# Mutating a minibinder against a plant ERF3A-like protein

The target is the eukaryotic peptide chain release factor GTP-binding subunit ERF3A-like from Magnoliopsida, possibly a single domain of it.

Target sequence: MKLGRIPVIDKLKDLGIALMGKIKYGSVREGDNLLVMSNRAGVKVLAVYCDENKVQCAGPDENVRVRLSGIEEEDISVGFVLSSMEKPIAAVVEFDAHLQILELLDNAIFTAGYKAVLHIHSIVEECEISDFYNQIDLKTRRPMNGKVLFLKNGVIVAHRIPVYSIERLSNFLLICVKKFSDIPQLGRFTLRSEGKTVAVGKVTGV

Starting binder: NLFDYLARFVDDEEDFEEAKELADDFLDAMENRYEYGDDDALRDFLFDLAWFLGMIMNRDDFREFLRAEDDFYNRFFGDDDR

Predicted complex (target, then binder):
């Protein structure tokens, strides 16, 4: 039995604290004991609502409001993920990915250190592509020989993508992610810059 | 018709099936936006579409697609994107 994964889209005070989000994996039911990642806060599900109707249980792709005990408003943020206690979602400051470079602005080239806005599940934060390795051959789907120093397009193996808080001016931010191969909806992302999507990616390592 | 567009670039059965799934995903995404004000499915669709086309299109066709998709994305999501 798989307990739900719910990226927090919003929070509110409603006889305690409630989170709002869409179930990306598994199910959530009244009475569940779960973790709010990334801060590992233990919570109990007091009630589950779909379309303002209280339900006993909700499954994948349902938009829910989940009332919780064991957490304060200051301890939950957009981008946190309600997760199982047995196998909690990883919270990391960086991850590895395969990255498809779409089109850069104004004859720019993609090199190590490229910064963009990361959009992954409910998270919108800054990231940096610290390093990348092989370009993927589109016909064979395997890495080409040689490390690529720069490119305008193509698919690459990206290594170490640190995430930084836009709002708090901190250098690093813990975010909840999964490998694309495990839960695609928590491991697919886009990179945006100046009103354009410049890359799409699939998380390959956390 | 999205499937008719996608089918122009596909030459094997697995890619045809993925193109069909993408066309269905688009309809579902627009329904979610219309009925629930929920843009998550549309964002997921745009990701899957770009990834699929980037793997099968030649460079010039993909560049043309990206210009059209970027225009579409900015019309639907552009106010909040930073």
């Amino acid at each position: 039995m798989k307990l739900g994964r719910i990226p927090v889209i919003d929070k509110l005070k409603d006889l305690g604290i409630a989170l709002m989000g869409k179930i990306k994996y598994g199910s959530v039911r009244e009475g569940d004991n779960l973790l709010v990642m990334s801060n590992r806060a233990g919570v109990k599900v007091l009630a589950v609502y779909c379309d303002e109707n209280k339900v006993q249980c909700a499954g994948p792709d349902e938009n829910v409001r989940v009332r919780l005990s064991g957490i304060e408003e200051e301890d939950i943020s957009v981008g946190f993920v309600l997760s199982s206690m047995e196998k909690p979602i990883a919270a990391v400051v960086e991850f590895d990915a395969h990255l498809q470079i779409l089109e850069l602005l104004d004859n720019a080239i993609f090199t190590a250190g490229y910064k963009a806005v990361l959009h992954i599940h409910s998270i919108v934060e800054e990231c940096e592509i610290s390093d990348f390795y092989n370009q993927i051959d589109l016909k064979t789907r395997r890495p080409m020989n040689g490390k690529v120093l720069f490119l305008k397009n193509g698919v690459i193996v990206a290594h170490r993508i640190p995430v930084y808080s836009i709002e708090r001016l901190s250098n690093f931010l813990l975010i909840c992610v999964k490998k694309f191969s495990d839960i695609p909806q928590l491991g697919r992302f886009t990179l945006r810059s100046e009103g354009k999507t410049v890359a799409v990616g699939k998380v390959t390592g956390v | 018709n999205l499937f008719d567009y996608l089918a122009r670039f596909v030459d094997d059965e697995e890619d045809f099936e993925e193109a069909k799934e993408l066309a269905d995903d688009f309809l579902d995404a627009m329904e979610n936006r219309y009925e629930y004000g929920d843009d998550d499915a549309l964002r997921d669709f745009l990701f899957d579409l770009a990834w699929f086309l980037g793997m099968i299109m030649n460079r010039d066709d993909f560049r043309e697609f990206l210009r059209a998709e970027d225009d579409f994305y900015n019309r639907f999501f552009g106010d909040d994107d930073r």

Nothing here was measured: every structure and outcome comes from a prediction model.

1. Does the L66->A variant at least match the starting binder in predicted binding? Yes, and far surpasses it. The model cannot place the starting binder reliably, but the variant docks, with A66 on its fourth helix resting against target L102. A small side chain probably lets this helix sit closer. The variant becomes the incumbent, the design that further mutations build on.

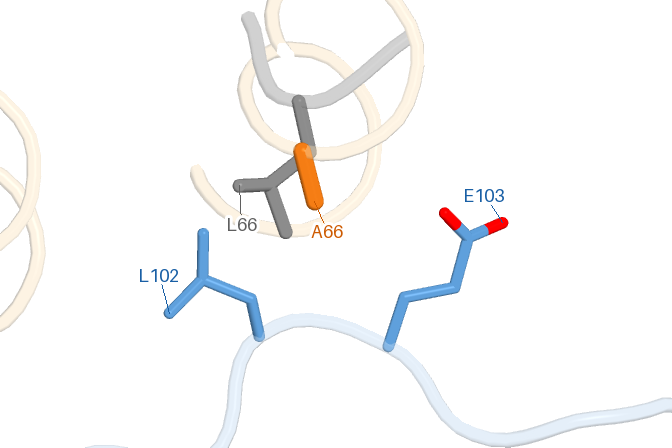
L66->A beside target L102 and E103, with the old side chain in gray, the new one in orange and target residues in blue. Dashes in these pictures mark polar contacts in a single prediction; the text counts only contacts that most of the models share.

2. Does D44->Y weaken the modelled interaction? No, it is essentially unaffected. D44, on the binder's third helix, forms a salt bridge with target R188. Tyrosine instead lies against R188 and Q185 and hydrogen-bonds to target K24 and Q185, while the binder's backbone gains hydrogen bonds to target Q100 and N153. The trade appears even, and D44 stays.

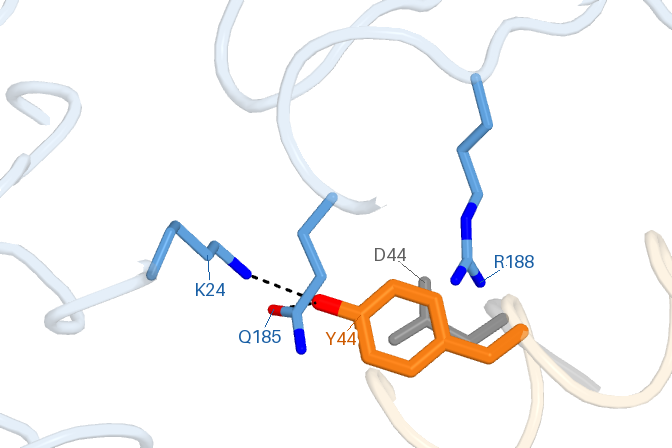
D44->Y with target K24, Q185 and R188.

3. Is D70->K expected to make the binder stick better? Yes, predicted binding improves. On helix 4, D70 touches target K196 and hydrogen-bonds to the T197 backbone, but sits near the like charge of target E103. Lysine keeps only the K196 contact, while binder D44, E69 and D80 gain contacts with target Q185, L102 and H119, respectively. Relief from charge repulsion plausibly outweighs the lost hydrogen bond. L66->A/D70->K is the new incumbent.

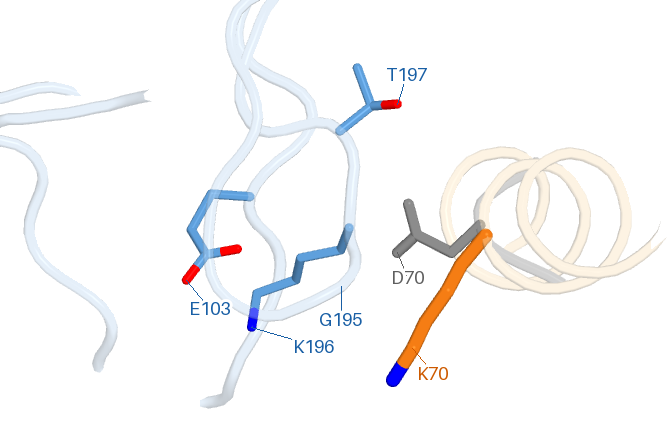
D70->K with target E103, G195, K196 and T197.

4. Does F77->L leave predicted binding better or worse than the incumbent's? Far worse. Neither side chain at this helix 4 position touches the target consistently, so direct contacts don't explain the drop. Elsewhere, binder E69 leaves target L102 and binder D81 loses its salt bridge to R192. The phenylalanine may support the binder's own shape, and it stays.

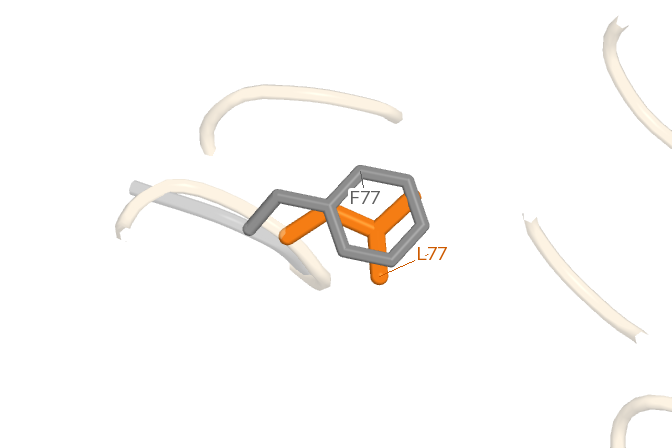
F77->L, with no target residue near enough to draw.

5. Can D40->Y clear the bar set by the incumbent? No, it is predicted to fall short. D40, on helix 3, forms salt bridges with target K22 and K24. Tyrosine lies against target I9 and K22 but has no charge to offer the lysines, which probably costs more than the extra surface returns.

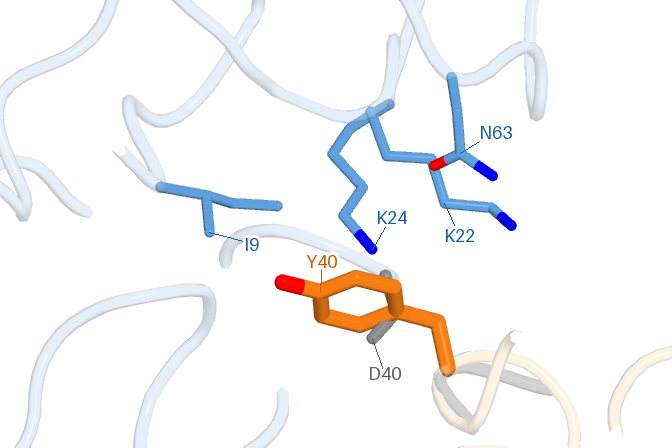
D40->Y with target I9, K22, K24 and N63.

6. Does F47->K loosen the computed interaction? Yes, it weakens it. From helix 3, F47 nestles among target R188, F189, V200, G201 and K202. With lysine the binder docks differently, and K47 meets target H119 and the H121 backbone. The original patch seems to suit a broad nonpolar ring better than a charged chain.

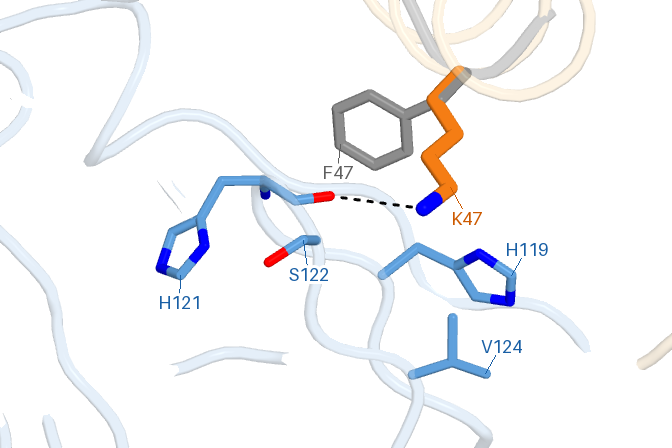
F47->K with target H119, H121, S122 and V124, the old binder superimposed on the new pose.

7. Does D81->Q improve the binder's modelled grip? No, it stays roughly where it was. In the binder's tail, D81 forms a salt bridge with target R192 and a hydrogen bond to the G195 backbone. Glutamine makes no lasting contact, and neighboring D80 lets go of target H119. These tail contacts apparently add little. With no gain, the incumbent keeps D81.

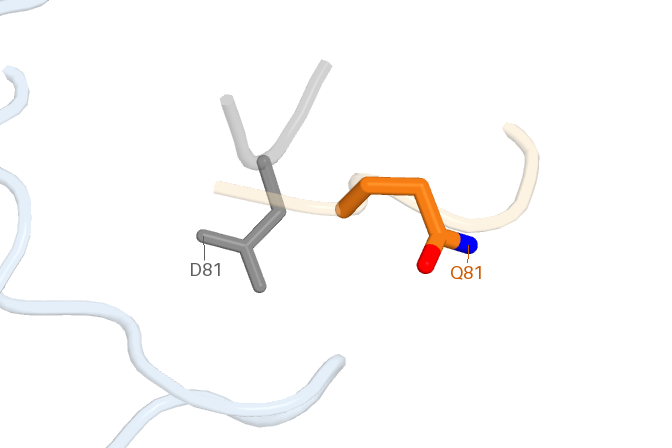
D81->Q, with the old binder superimposed on the new pose and no target residue close enough to show.

8. Is the reversal A66->L better or worse for predicted binding? Far worse. Leucine still touches target L102, but the binder shifts. It gains salt bridges to target R141 and E103, while binder D38, A50 and M55 lose target N63, V200 and Q100, respectively. As the first variant suggested, there seems to be too little room for leucine.

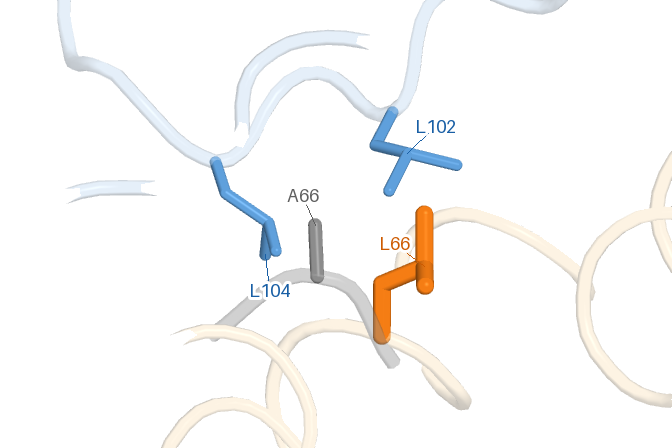
A66->L with target L102 and L104.

9. Is D48->L at least as good as the incumbent? No, the prediction falls far short. D48, on helix 3, pairs its charge with target R188. Leucine cannot do that, and the model no longer finds a trustworthy placement for the binder. This salt bridge looks like an anchor.

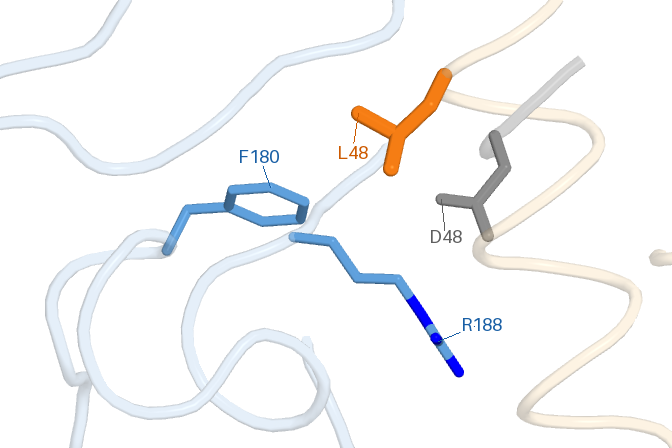
D48->L with target F180 and R188.

10. Does E69->G weaken the predicted interaction? Yes, greatly. On helix 4, E69 leans on target L102 and hydrogen-bonds to T197. Glycine does neither, and the binder slides, gaining contacts with target R141 and K196 but losing those between binder D38 and target N63 and between binder D40 and target K24. Glycine's flexibility may also unsettle the helix.

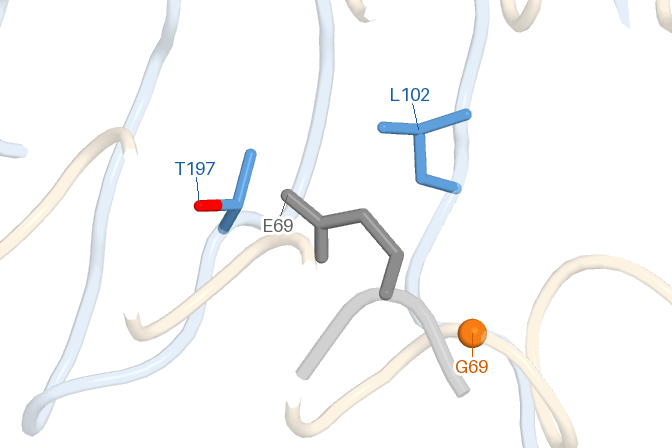
E69->G with target L102 and T197.

11. Does A41->I help the binder stick in the model? No, predicted binding is much worse. Both side chains only graze target K22 from helix 3, so that contact offers no explanation. Farther away, binder A50 loses target V200 and the tail rearranges around target R192. A bulky, branched residue may disturb how the helix sits.

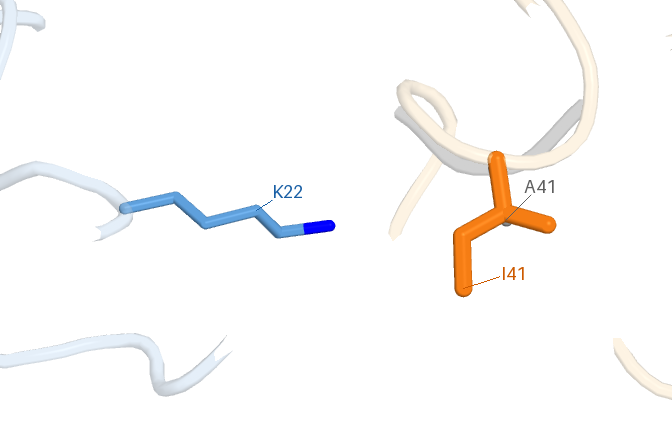
A41->I with target K22.

12. Better or worse: where does Y73->W leave computed binding? Far worse. Either ring on helix 4 rests against target R192, but with tryptophan, binder D44, M55 and D80 lose target Q185, Q100 and H119, respectively. The larger ring may nudge the whole interface out of alignment.

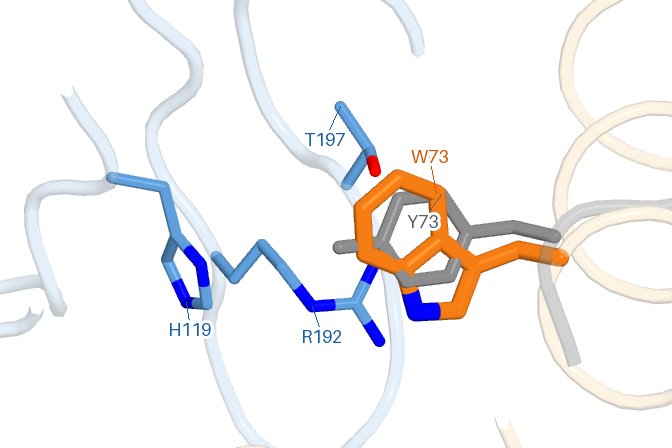
Y73->W with target H119, R192 and T197.

13. Does K70->F hold up against the incumbent? No, it is predicted to fall well below it. Phenylalanine still touches target K196, and binder R67 gains a salt bridge to E103, but binder D44, M55 and E69 lose target Q185, Q100 and L102, respectively. Removing the original negative charge is apparently not enough: position 70 seems to favor lysine's flexibility or positive charge.

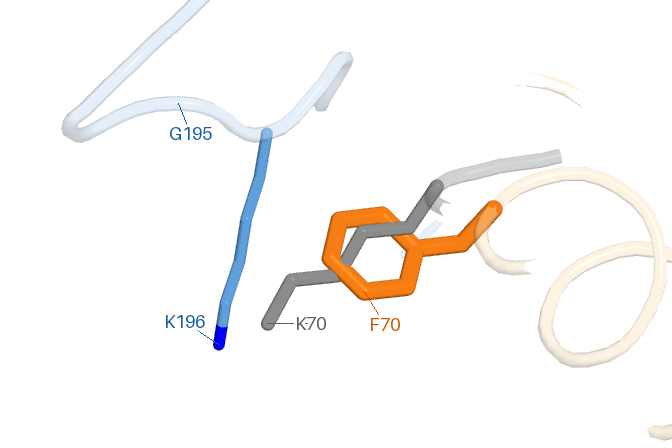
K70->F with target G195 and K196.

14. Does D40->E weaken the modelled interaction? No, it is about the same. Glutamate preserves the salt bridges to target K22 and K24. Binder D44 and D81 lose hydrogen bonds to target Q185 and G195, just as they did with tyrosine here, so charge is the likelier difference between those variants. D40 stays.

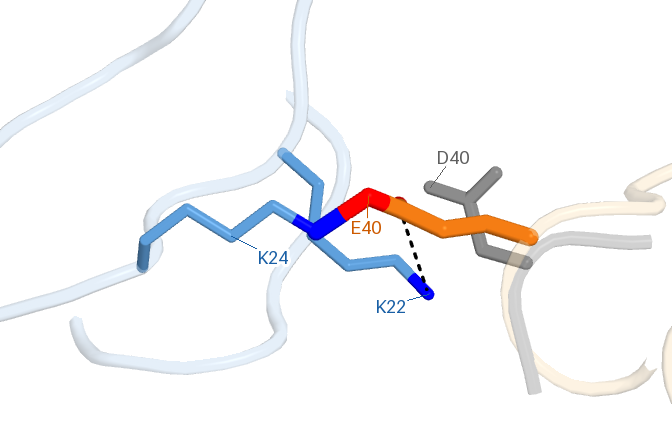
D40->E with target K22 and K24.

15. Is D38->Q predicted to make the binder stick better? No, it does far worse. From the loop before helix 3, D38 forms a salt bridge with target K22 and a hydrogen bond with N63. With glutamine, which is longer and neutral, the docking becomes uncertain. Hydrogen-bonding ability alone appears insufficient here.

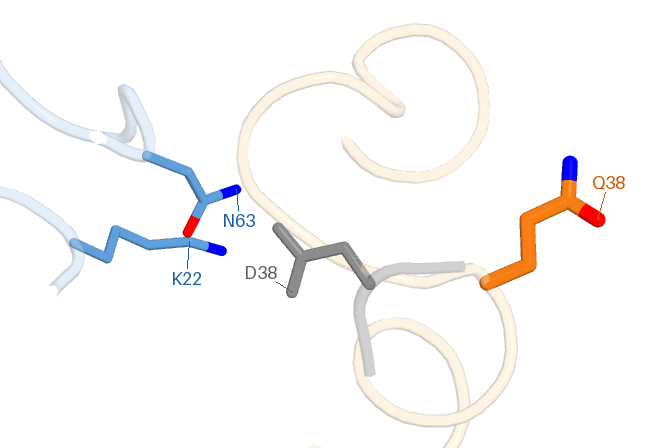
D38->Q with target K22 and N63, the variant superimposed on the earlier design's pose.

The best design overall is L66->A/D70->K, predicted to bind far better than the starting binder and with a confidently modelled interface.

Final binder: NLFDYLARFVDDEEDFEEAKELADDFLDAMENRYEYGDDDALRDFLFDLAWFLGMIMNRDDFREFARAEKDFYNRFFGDDDR

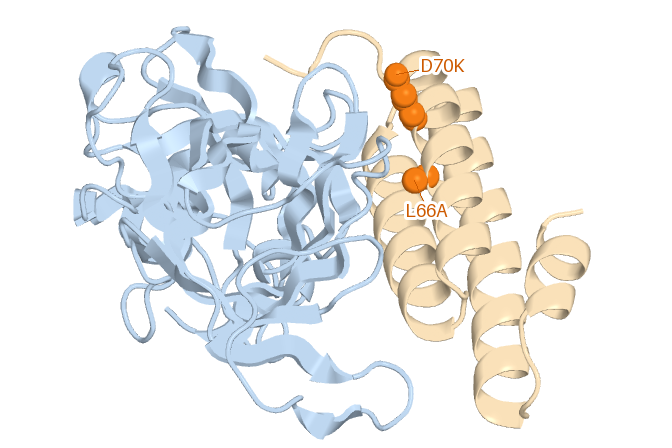
The final complex, with the target in pale blue, the binder in pale orange and the side chains changed from the start as orange spheres.

Against this target, the predictions favor acidic side chains facing the basic residues along one side of the interface: binder D38 for target K22, aspartate or glutamate at 40 for K22 and K24, and D48 for R188. They also favor binder F47 on the patch around target F189 and V200. Binder W51 lies alongside, reaching target H98, L99 and Q100, though no variant tests it.

On helix 4, the model prefers a small residue at 66 against target L102, glutamate at 69 for L102 and T197, lysine at 70 near E103 and K196, and tyrosine at 73 against R192. Position 44 tolerates tyrosine and position 81 glutamine, so not every salt bridge is needed.

The predictions argue against neutral replacements at 38, 40 and 48, lysine at 47, glycine at 69, aspartate or phenylalanine at 70, and extra bulk at 41, 66 or 73. They also favor keeping F77, even though it makes no lasting contact with the target.